Mutations in a minibinder modelled against a PAS domain-containing protein

The target was a PAS domain-containing protein from Asgard archaea, possibly a single domain of the full protein.

Target sequence: MTKVDTYFAPAKKLDQGDIYLQTIKVLGKRKLIKVLNLLPNIVAIINMERQILFANDSFIKTINMENFEDGLGMRLGDLFACVNSHDTEFGCGTGKDCKYCSLILTFLKSQETGVRQENVGTITVERDGKNVALTFHVIASPLTIDNEIFYIIILTPKNK

Starting minibinder sequence: MDAEELAELIKVYRVLVRRIYPEGVHDKARMMEIWEVIKELVAGYFSEEELEELERLARKADEKSWEELFDRLEERLEEARRA

A model of the two together, with the target as the first chain:
Amino acid sequence: MTKVDTYFAPAKKLDQGDIYLQTIKVLGKRKLIKVLNLLPNIVAIINMERQILFANDSFIKTINMENFEDGLGMRLGDLFACVNSHDTEFGCGTGKDCKYCSLILTFLKSQETGVRQENVGTITVERDGKNVALTFHVIASPLTIDNEIFYIIILTPKNK
Amino acid sequence: MDAEELAELIKVYRVLVRRIYPEGVHDKARMMEIWEVIKELVAGYFSEEELEELERLARKADEKSWEELFDRLEERLEEARRA
Repeated sequence: MTKVDTYFAPAKKLDQGDIYLQTIKVLGKRKLIKVLNLLPNIVAIINMERQILFANDSFIKTINMENFEDGLGMRLGDLFACVNSHDTEFGCGTGKDCKYCSLILTFLKSQETGVRQENVGTITVERDGKNVALTFHVIASPLTIDNEIFYIIILTPKNK
Repeated sequence: MDAEELAELIKVYRVLVRRIYPEGVHDKARMMEIWEVIKELVAGYFSEEELEELERLARKADEKSWEELFDRLEERLEEARRA
């Protein structure tokens, strides 16, 4: 097993075949998916490796994604174009300043504790050649599907 | 899950499975695990004999067999929607 050093969170990702299988399992929970798609909040379901398996309609609109499957297996900061996602070749969570990111800290705390966690935090993203600060109320909570643990991430913009 | 909802889900599954083949990650074990998820969802629309036929397609794990598999799933679910 080859260890990969980062400045903060692990780099390890599952391959895309495993991602598509996990997404197939998640999408099979139709009542849950229907409810998540009604929410105005940005919602994702991620695996233990922080890779996206599902993004609700509000999330897709926010990032203006043409095909839902193109974002599968990426991490949240990669999709939002977080400025810290470029510090290493491994993307979101692995950079020097990721230890200050409330999004990843909330997720890691939920993973550590096994229960819902929440916080407020700001990420800096690149939009139209400019750095923009986005502030979210963040909820991270474990979700068990077919005896496998995933996480629901809910982001609610704090501006306005 | 009714036939209309399941038909829409199966179309999404087809898109995901189509991604597997160009990426080269279609080993037999993975494809059979995917089939087991699909089988549990669609079992009420097929006889036991028909499910065995679909499973033989799934076990081949190649793109042509899985396209045939999805064709048969979508055809049966469309028939069920109209009835």

All structures and all effects on binding described here came from computation, and none was measured experimentally.

The first candidate carried Arg19Glu in helix 1 of the binder and gave a large predicted loss. In the starting design, which served as the template, Arg19 lay against target Tyr20 and formed salt bridges with target Glu69 and Asp70. The mutant could not be placed on the target with confidence. Reversing the charge presumably replaced attraction to these two carboxylates with repulsion. The template was retained.

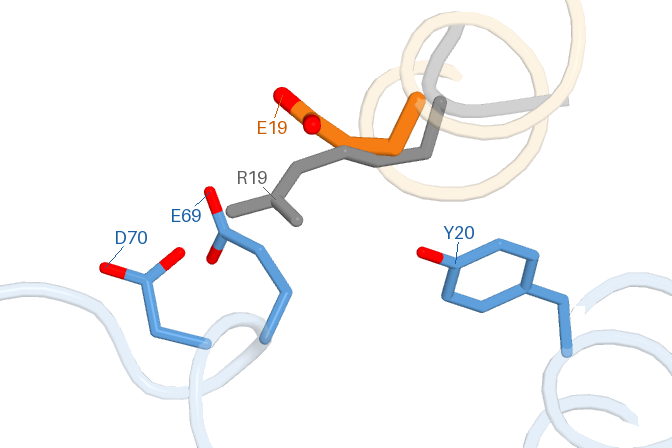
Arg19Glu overlaid on the template's pose near target Tyr20, Glu69 and Asp70, with the old side chain in gray, the new one in orange and target residues in blue. In every panel, a dashed line is a polar contact in that particular model; the text counts only contacts that most of the models share.

Leu16Lys and Glu23Ala, both in helix 1, together left computed binding essentially unchanged. Leu16 had rested on target Thr23, Ile24 and Phe68. The lysine kept the first two contacts, added target Tyr20 and Leu72, and formed a salt bridge with target Glu69, as its hydrocarbon stem and charged tip allow. Meanwhile, Ala23 lost the glutamate's hydrogen bond and packing with target Tyr20, and binder Glu5 lost its salt bridge to target Arg30. Gains and losses may have cancelled, and neither mutation was kept.

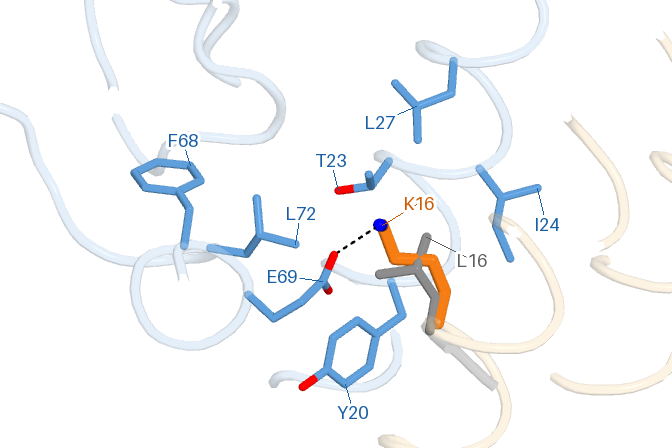
Leu16Lys with target Tyr20, Thr23, Ile24, Leu27, Phe68, Glu69 and Leu72.

With Arg19Ile, computed binding went down sharply. No reliable binding mode was found to replace the one in which the arginine engaged target Tyr20, Glu69 and Asp70. Since isoleucine is neutral, repulsion could not account for both losses at this position. The long, positively charged side chain itself appeared to be needed, and Arg19 stayed.

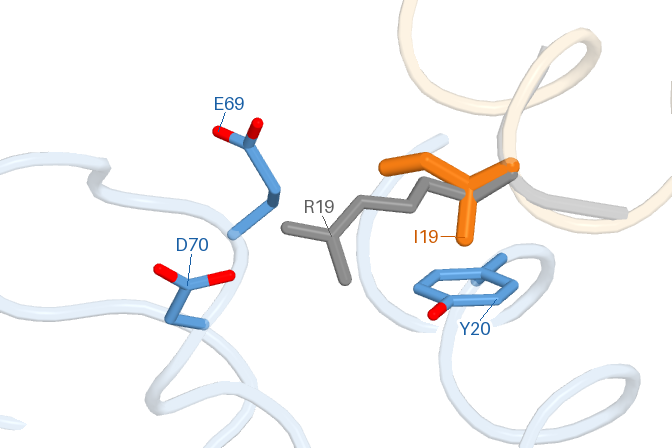
Arg19Ile overlaid on the template's pose, beside target Tyr20, Glu69 and Asp70.

Val17Glu, also in helix 1, was expected to reduce affinity greatly. The valine had only grazed target Ile24, whereas the glutamate lay against target Tyr20. Nearby contacts shifted: binder Tyr13 and Leu16 gained interactions with that tyrosine, while binder Arg19 no longer packed against it. A charge at this largely nonpolar site may have disturbed the seating of the helix. The mutation was discarded.

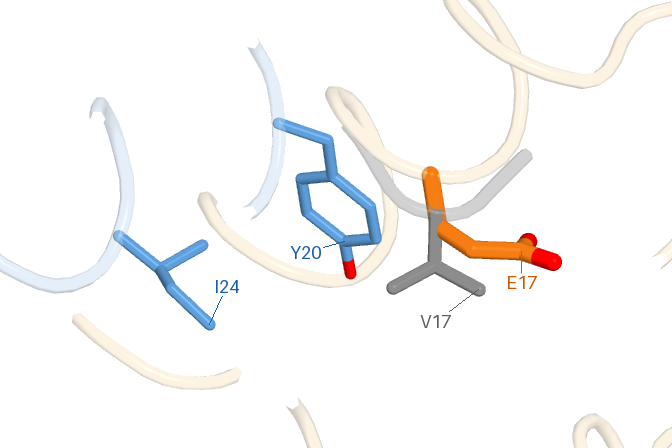
Val17Glu with target Tyr20 and Ile24.

The modelled interface deteriorated markedly with Val15Phe in helix 1. Like the valine, the phenylalanine leaned on target Glu69. However, binder Arg19 lost both its packing on Glu69 and its salt bridge to target Asp70, and binder Leu16 lost contact with target Thr23. The cost probably arose through these neighbors, and the template remained as it was.

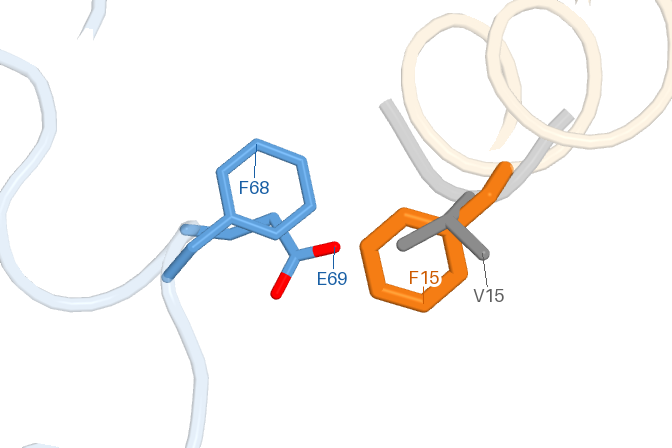
Val15Phe with target Phe68 and Glu69.

Val15Tyr had no appreciable effect on predicted binding. The tyrosine kept the contact with target Glu69 and added a hydrogen bond to target Asn67. Binder Arg19 again stopped packing on Glu69, but this time it retained its salt bridges and gained a hydrogen bond to target Tyr20. Ring size alone therefore did not explain the phenylalanine result, and the hydroxyl may have held the ring in a more compatible position. With no advantage computed, Val15 was kept.

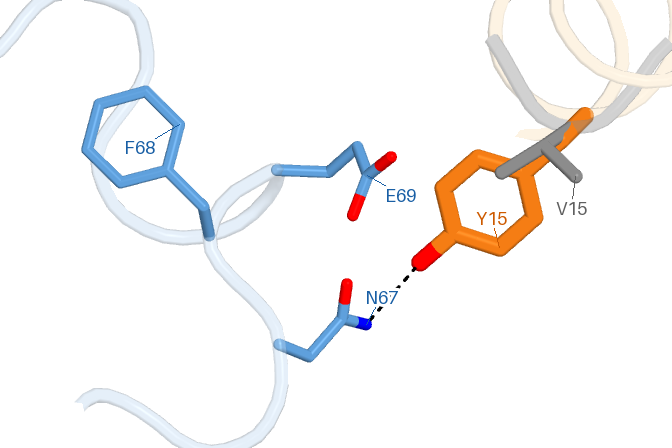
Val15Tyr with target Asn67, Phe68 and Glu69.

Tyr13Leu in helix 1 was computed to be strongly unfavorable. The tyrosine had both packed against target Ile24 and formed a hydrogen bond to its backbone. Leucine preserved the packing and reached target Leu27, but its side chain cannot form hydrogen bonds. New contacts from binder Ile34, Val37 and Leu41 did not compensate, suggesting that the polar anchor mattered more than additional nonpolar contact. The candidate was set aside.

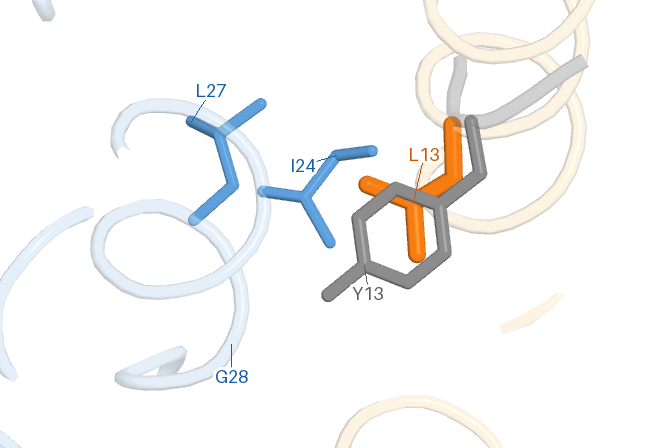
Tyr13Leu with target Ile24, Leu27 and Gly28.

The next candidate combined Leu16Phe with Ile20Thr in helix 1, and its computed binding went down. Phe16 spread across target Tyr20, Thr23, Ile24, Leu27 and Leu72 but gave up the leucine's contact with target Phe68. Binder Ile20 had packed on target Tyr20, whereas the smaller, more polar threonine only brushed that residue and target Gly17. Poorer coverage of the tyrosine was a plausible cause, although the two mutations could not be separated. Neither was carried forward.

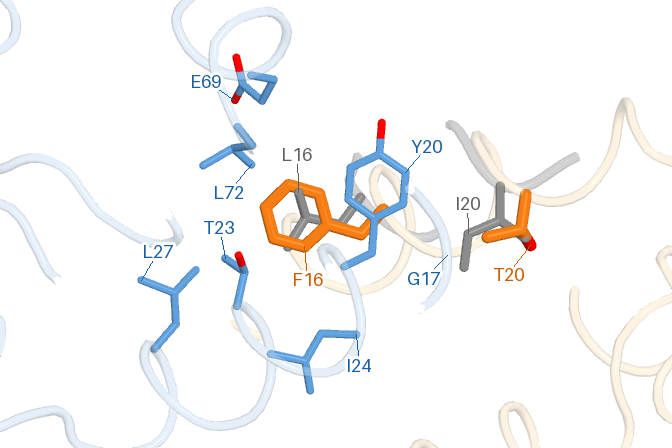
Leu16Phe and Ile20Thr with target Gly17, Tyr20, Thr23, Ile24, Leu27, Glu69 and Leu72.

Glu5Arg with Leu16Ile, again in helix 1, produced a predicted loss. Glu5 had formed salt bridges with target Arg30 and Lys34, and the arginine abolished both while bringing a positive charge close to Lys34. Ile16 kept contact with target Ile24 and Phe68 but exchanged target Thr23 for Tyr20. The charge mismatch was the more obvious suspect, though the altered branching at position 16 could also have contributed. Both mutations were dropped.

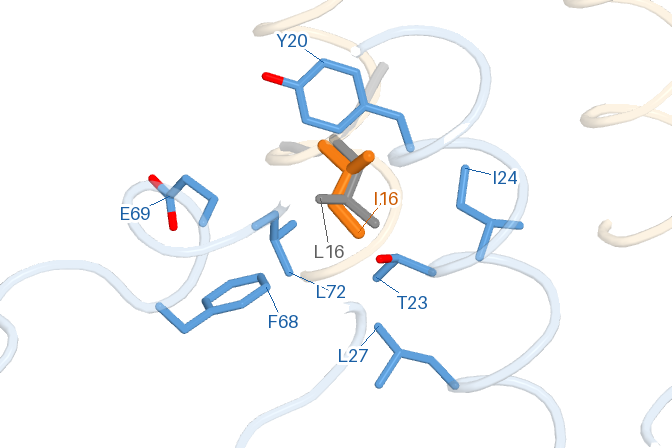
Leu16Ile with target Tyr20, Thr23, Ile24, Leu27, Phe68, Glu69 and Leu72.

Leu6Ala in helix 1 was expected to enhance affinity. Neither the leucine nor the alanine made any persistent contact with the target, so the contacts did not explain the gain. An indirect effect on the binder's own helix packing was possible. This candidate became the template.

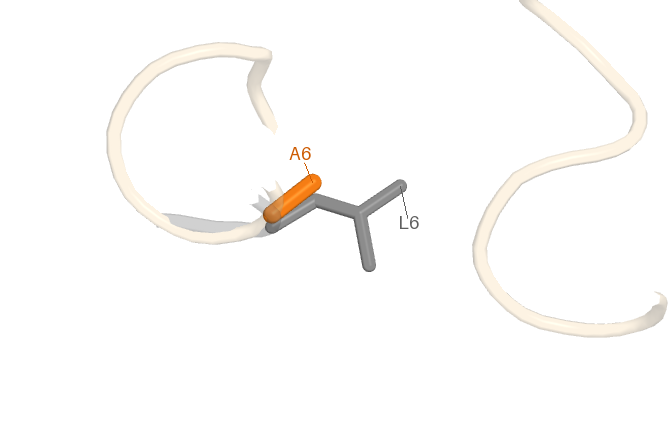
Leu6Ala, with no target residue close enough to be drawn.

Introducing Tyr13Arg and Ile20Thr together caused a large predicted loss. In the new template, Tyr13 packed on target Ile24 and formed hydrogen bonds to the backbone of target Ile24 and Gly28, while Ile20 rested on target Tyr20. The double mutant had no dependable placement on the target. Both positions had been changed in earlier unfavorable candidates, and the loss could not be assigned to either one. The template was unchanged.

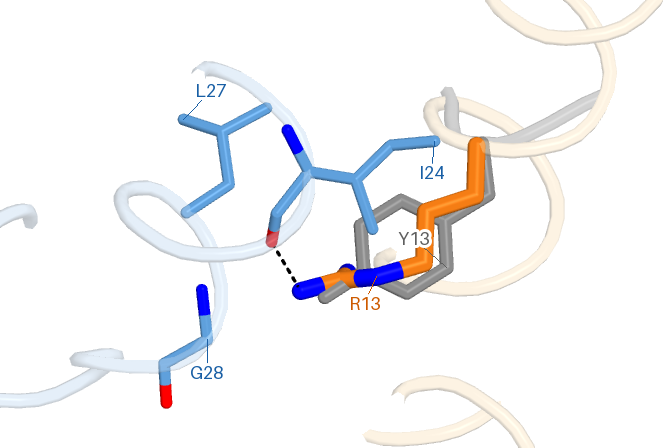
Tyr13Arg with target Ile24, Leu27 and Gly28.

Arg30Lys, in helix 2 of the binder, was computed to be unfavorable. The lysine preserved the arginine's salt bridges with target Asp15 and Asp18 and its contact with target Gly17, and it also touched target Leu21. The contacts thus offered no clear explanation. Arginine's broad guanidinium group may bridge two carboxylates better than a single amino group does. The arginine was retained.

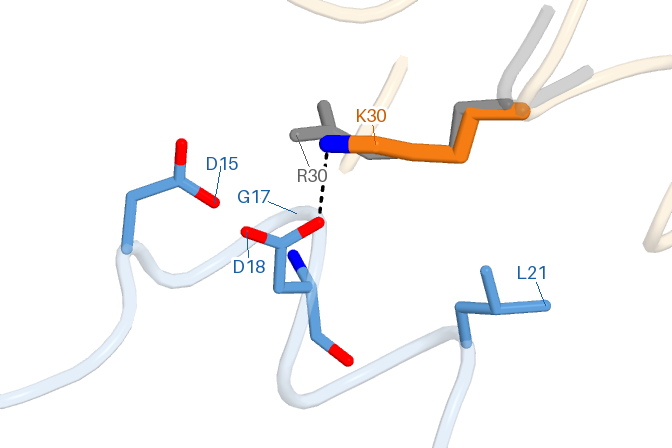
Binder Arg30Lys with target Asp15, Gly17, Asp18 and Leu21.

Computed binding fell steeply with Tyr13Met. Like leucine before it, methionine packed against target Ile24 and Leu27 but could not reproduce the tyrosine's hydrogen bonds to the target backbone. Two differently shaped nonpolar side chains had now given the same result, supporting the inference that the hydroxyl, positioned by a rigid ring, was important. Tyr13 remained in the template.

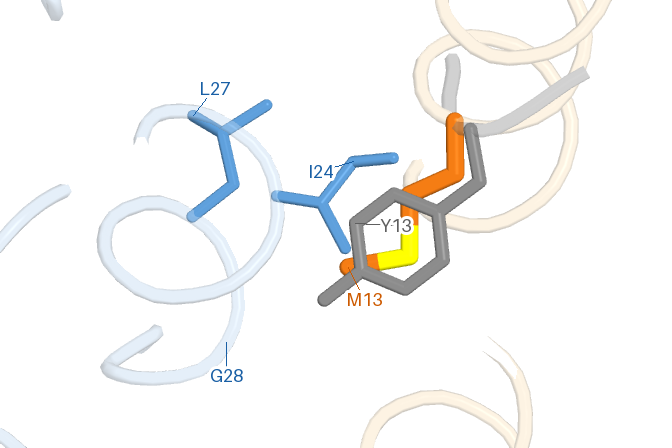
Tyr13Met with target Ile24, Leu27 and Gly28.

A candidate with binder Arg30Thr and Glu79Arg was expected to have much lower affinity. Its position on the target was too uncertain for new contacts to be assigned. Threonine is short and uncharged and could not replace the salt bridges to target Asp15 and Asp18, whereas Glu79, in helix 4, had made no lasting target contact. Position 30 was therefore the likelier cause, although an effect of Glu79Arg was not excluded. Neither mutation was adopted.

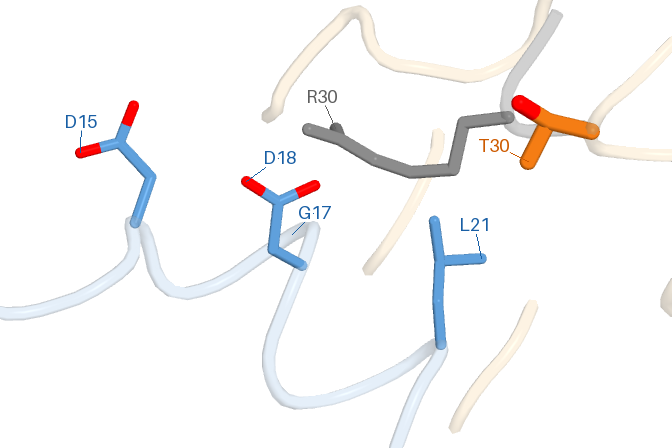
Binder Arg30Thr with target Asp15, Gly17, Asp18 and Leu21.

The modelled interface deteriorated with Val37Ala in helix 2. The valine had packed against target Ile24, which the alanine scarcely reached, and binder Glu33 also stopped packing on target Lys25. Binder Tyr13 and Ile34 gained contacts with target Leu27 and Leu21, respectively, but these apparently did not make up for the thinner nonpolar cover around Ile24. Val37 was kept.

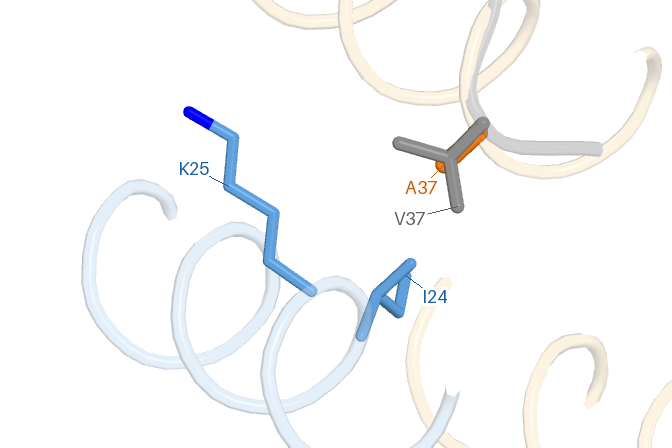
Val37Ala with target Ile24 and Lys25.

Glu5Val combined with Arg19Phe gave a large predicted loss. The pair removed salt bridges at two separate sites, from Glu5 to target Arg30 and Lys34 and from Arg19 to target Asp70, and no convincing bound arrangement emerged. The result was consistent with the earlier replacements of Arg19, although the share due to Glu5Val was unknown. The template stood.

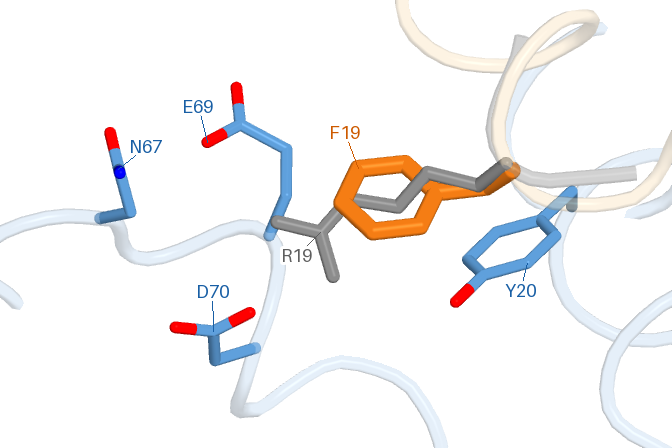
Arg19Phe overlaid on the template's pose, near target Tyr20, Asn67, Glu69 and Asp70.

With Ile20Met in helix 1, computed binding went up. The methionine maintained the isoleucine's packing on target Tyr20 and extended to target Gly17. In helix 2, binder Arg30 gained packing against target Asp18 and binder Ile34 against target Leu21, although Glu33 lost its packing on target Lys25. A longer, flexible side chain may have fitted better over the surface left open by the glycine. The mutation joined Leu6Ala in the template.

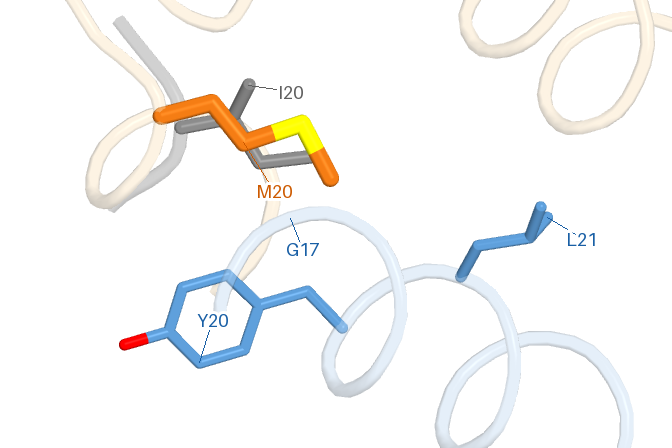
Ile20Met with target Gly17, Tyr20 and Leu21.

Val12Glu in helix 1 and Leu41Asn in helix 2 together yielded a predicted gain. Val12 had made only marginal contact with target Leu27, whereas Glu12 formed a salt bridge with target Arg30. Leu41 had no stable target contact, and Asn41 just reached target Gly28. Elsewhere, binder Leu9 gained packing on Gly28 and binder Glu23 gained a hydrogen bond to target Tyr20, while the Tyr13 bond to Gly28 and the Met20 contact with Gly17 disappeared. The new salt bridge was an attractive explanation, but neither mutation was examined alone. Both were kept.

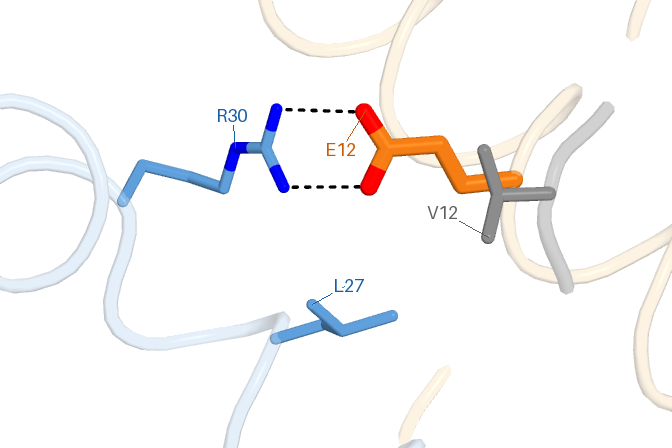
Val12Glu with target Leu27 and Arg30.

The best design thus carried Leu6Ala, Val12Glu, Ile20Met and Leu41Asn. Its interface was modelled with confidence, and its predicted binding was far better than that of the starting design.

Final sequence: MDAEEAAELIKEYRVLVRRMYPEGVHDKARMMEIWEVIKENVAGYFSEEELEELERLARKADEKSWEELFDRLEERLEEARRA

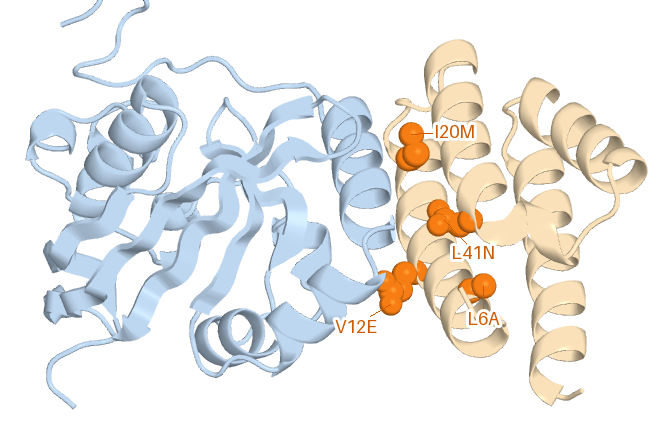
The final complex, with the target in pale blue, the binder in pale orange and side chains that differ from the start as orange spheres.

Overall, the predictions favored a binder that covered the target helix bearing Tyr20 and Ile24 with nonpolar side chains and matched the charges around it. Tyrosine was preferred at binder position 13, where it packed on target Ile24 and bonded to its backbone. Arginine was preferred at position 19, facing target Glu69 and Asp70, and at position 30, facing target Asp15 and Asp18. Methionine at position 20 suited target Tyr20, and valine at position 37 served better than alanine against target Ile24. Leucine at position 16 was not improved upon, and alanine was favored at position 6, away from the interface. Acidic residues at positions 5 and 12 appeared to suit the basic patch of target Arg30 and Lys34, although that evidence came only from double mutants.

The predictions argued against removing either arginine, even for lysine at position 30, and against purely nonpolar replacements for Tyr13. They also disfavored glutamate at position 17, phenylalanine at position 15 and, less certainly, a positive charge at position 5 or threonine at position 20. Additional contacts brought no computed benefit when they came at the expense of the Tyr13 hydrogen bond to target Ile24 or the Arg19 salt bridge to target Asp70.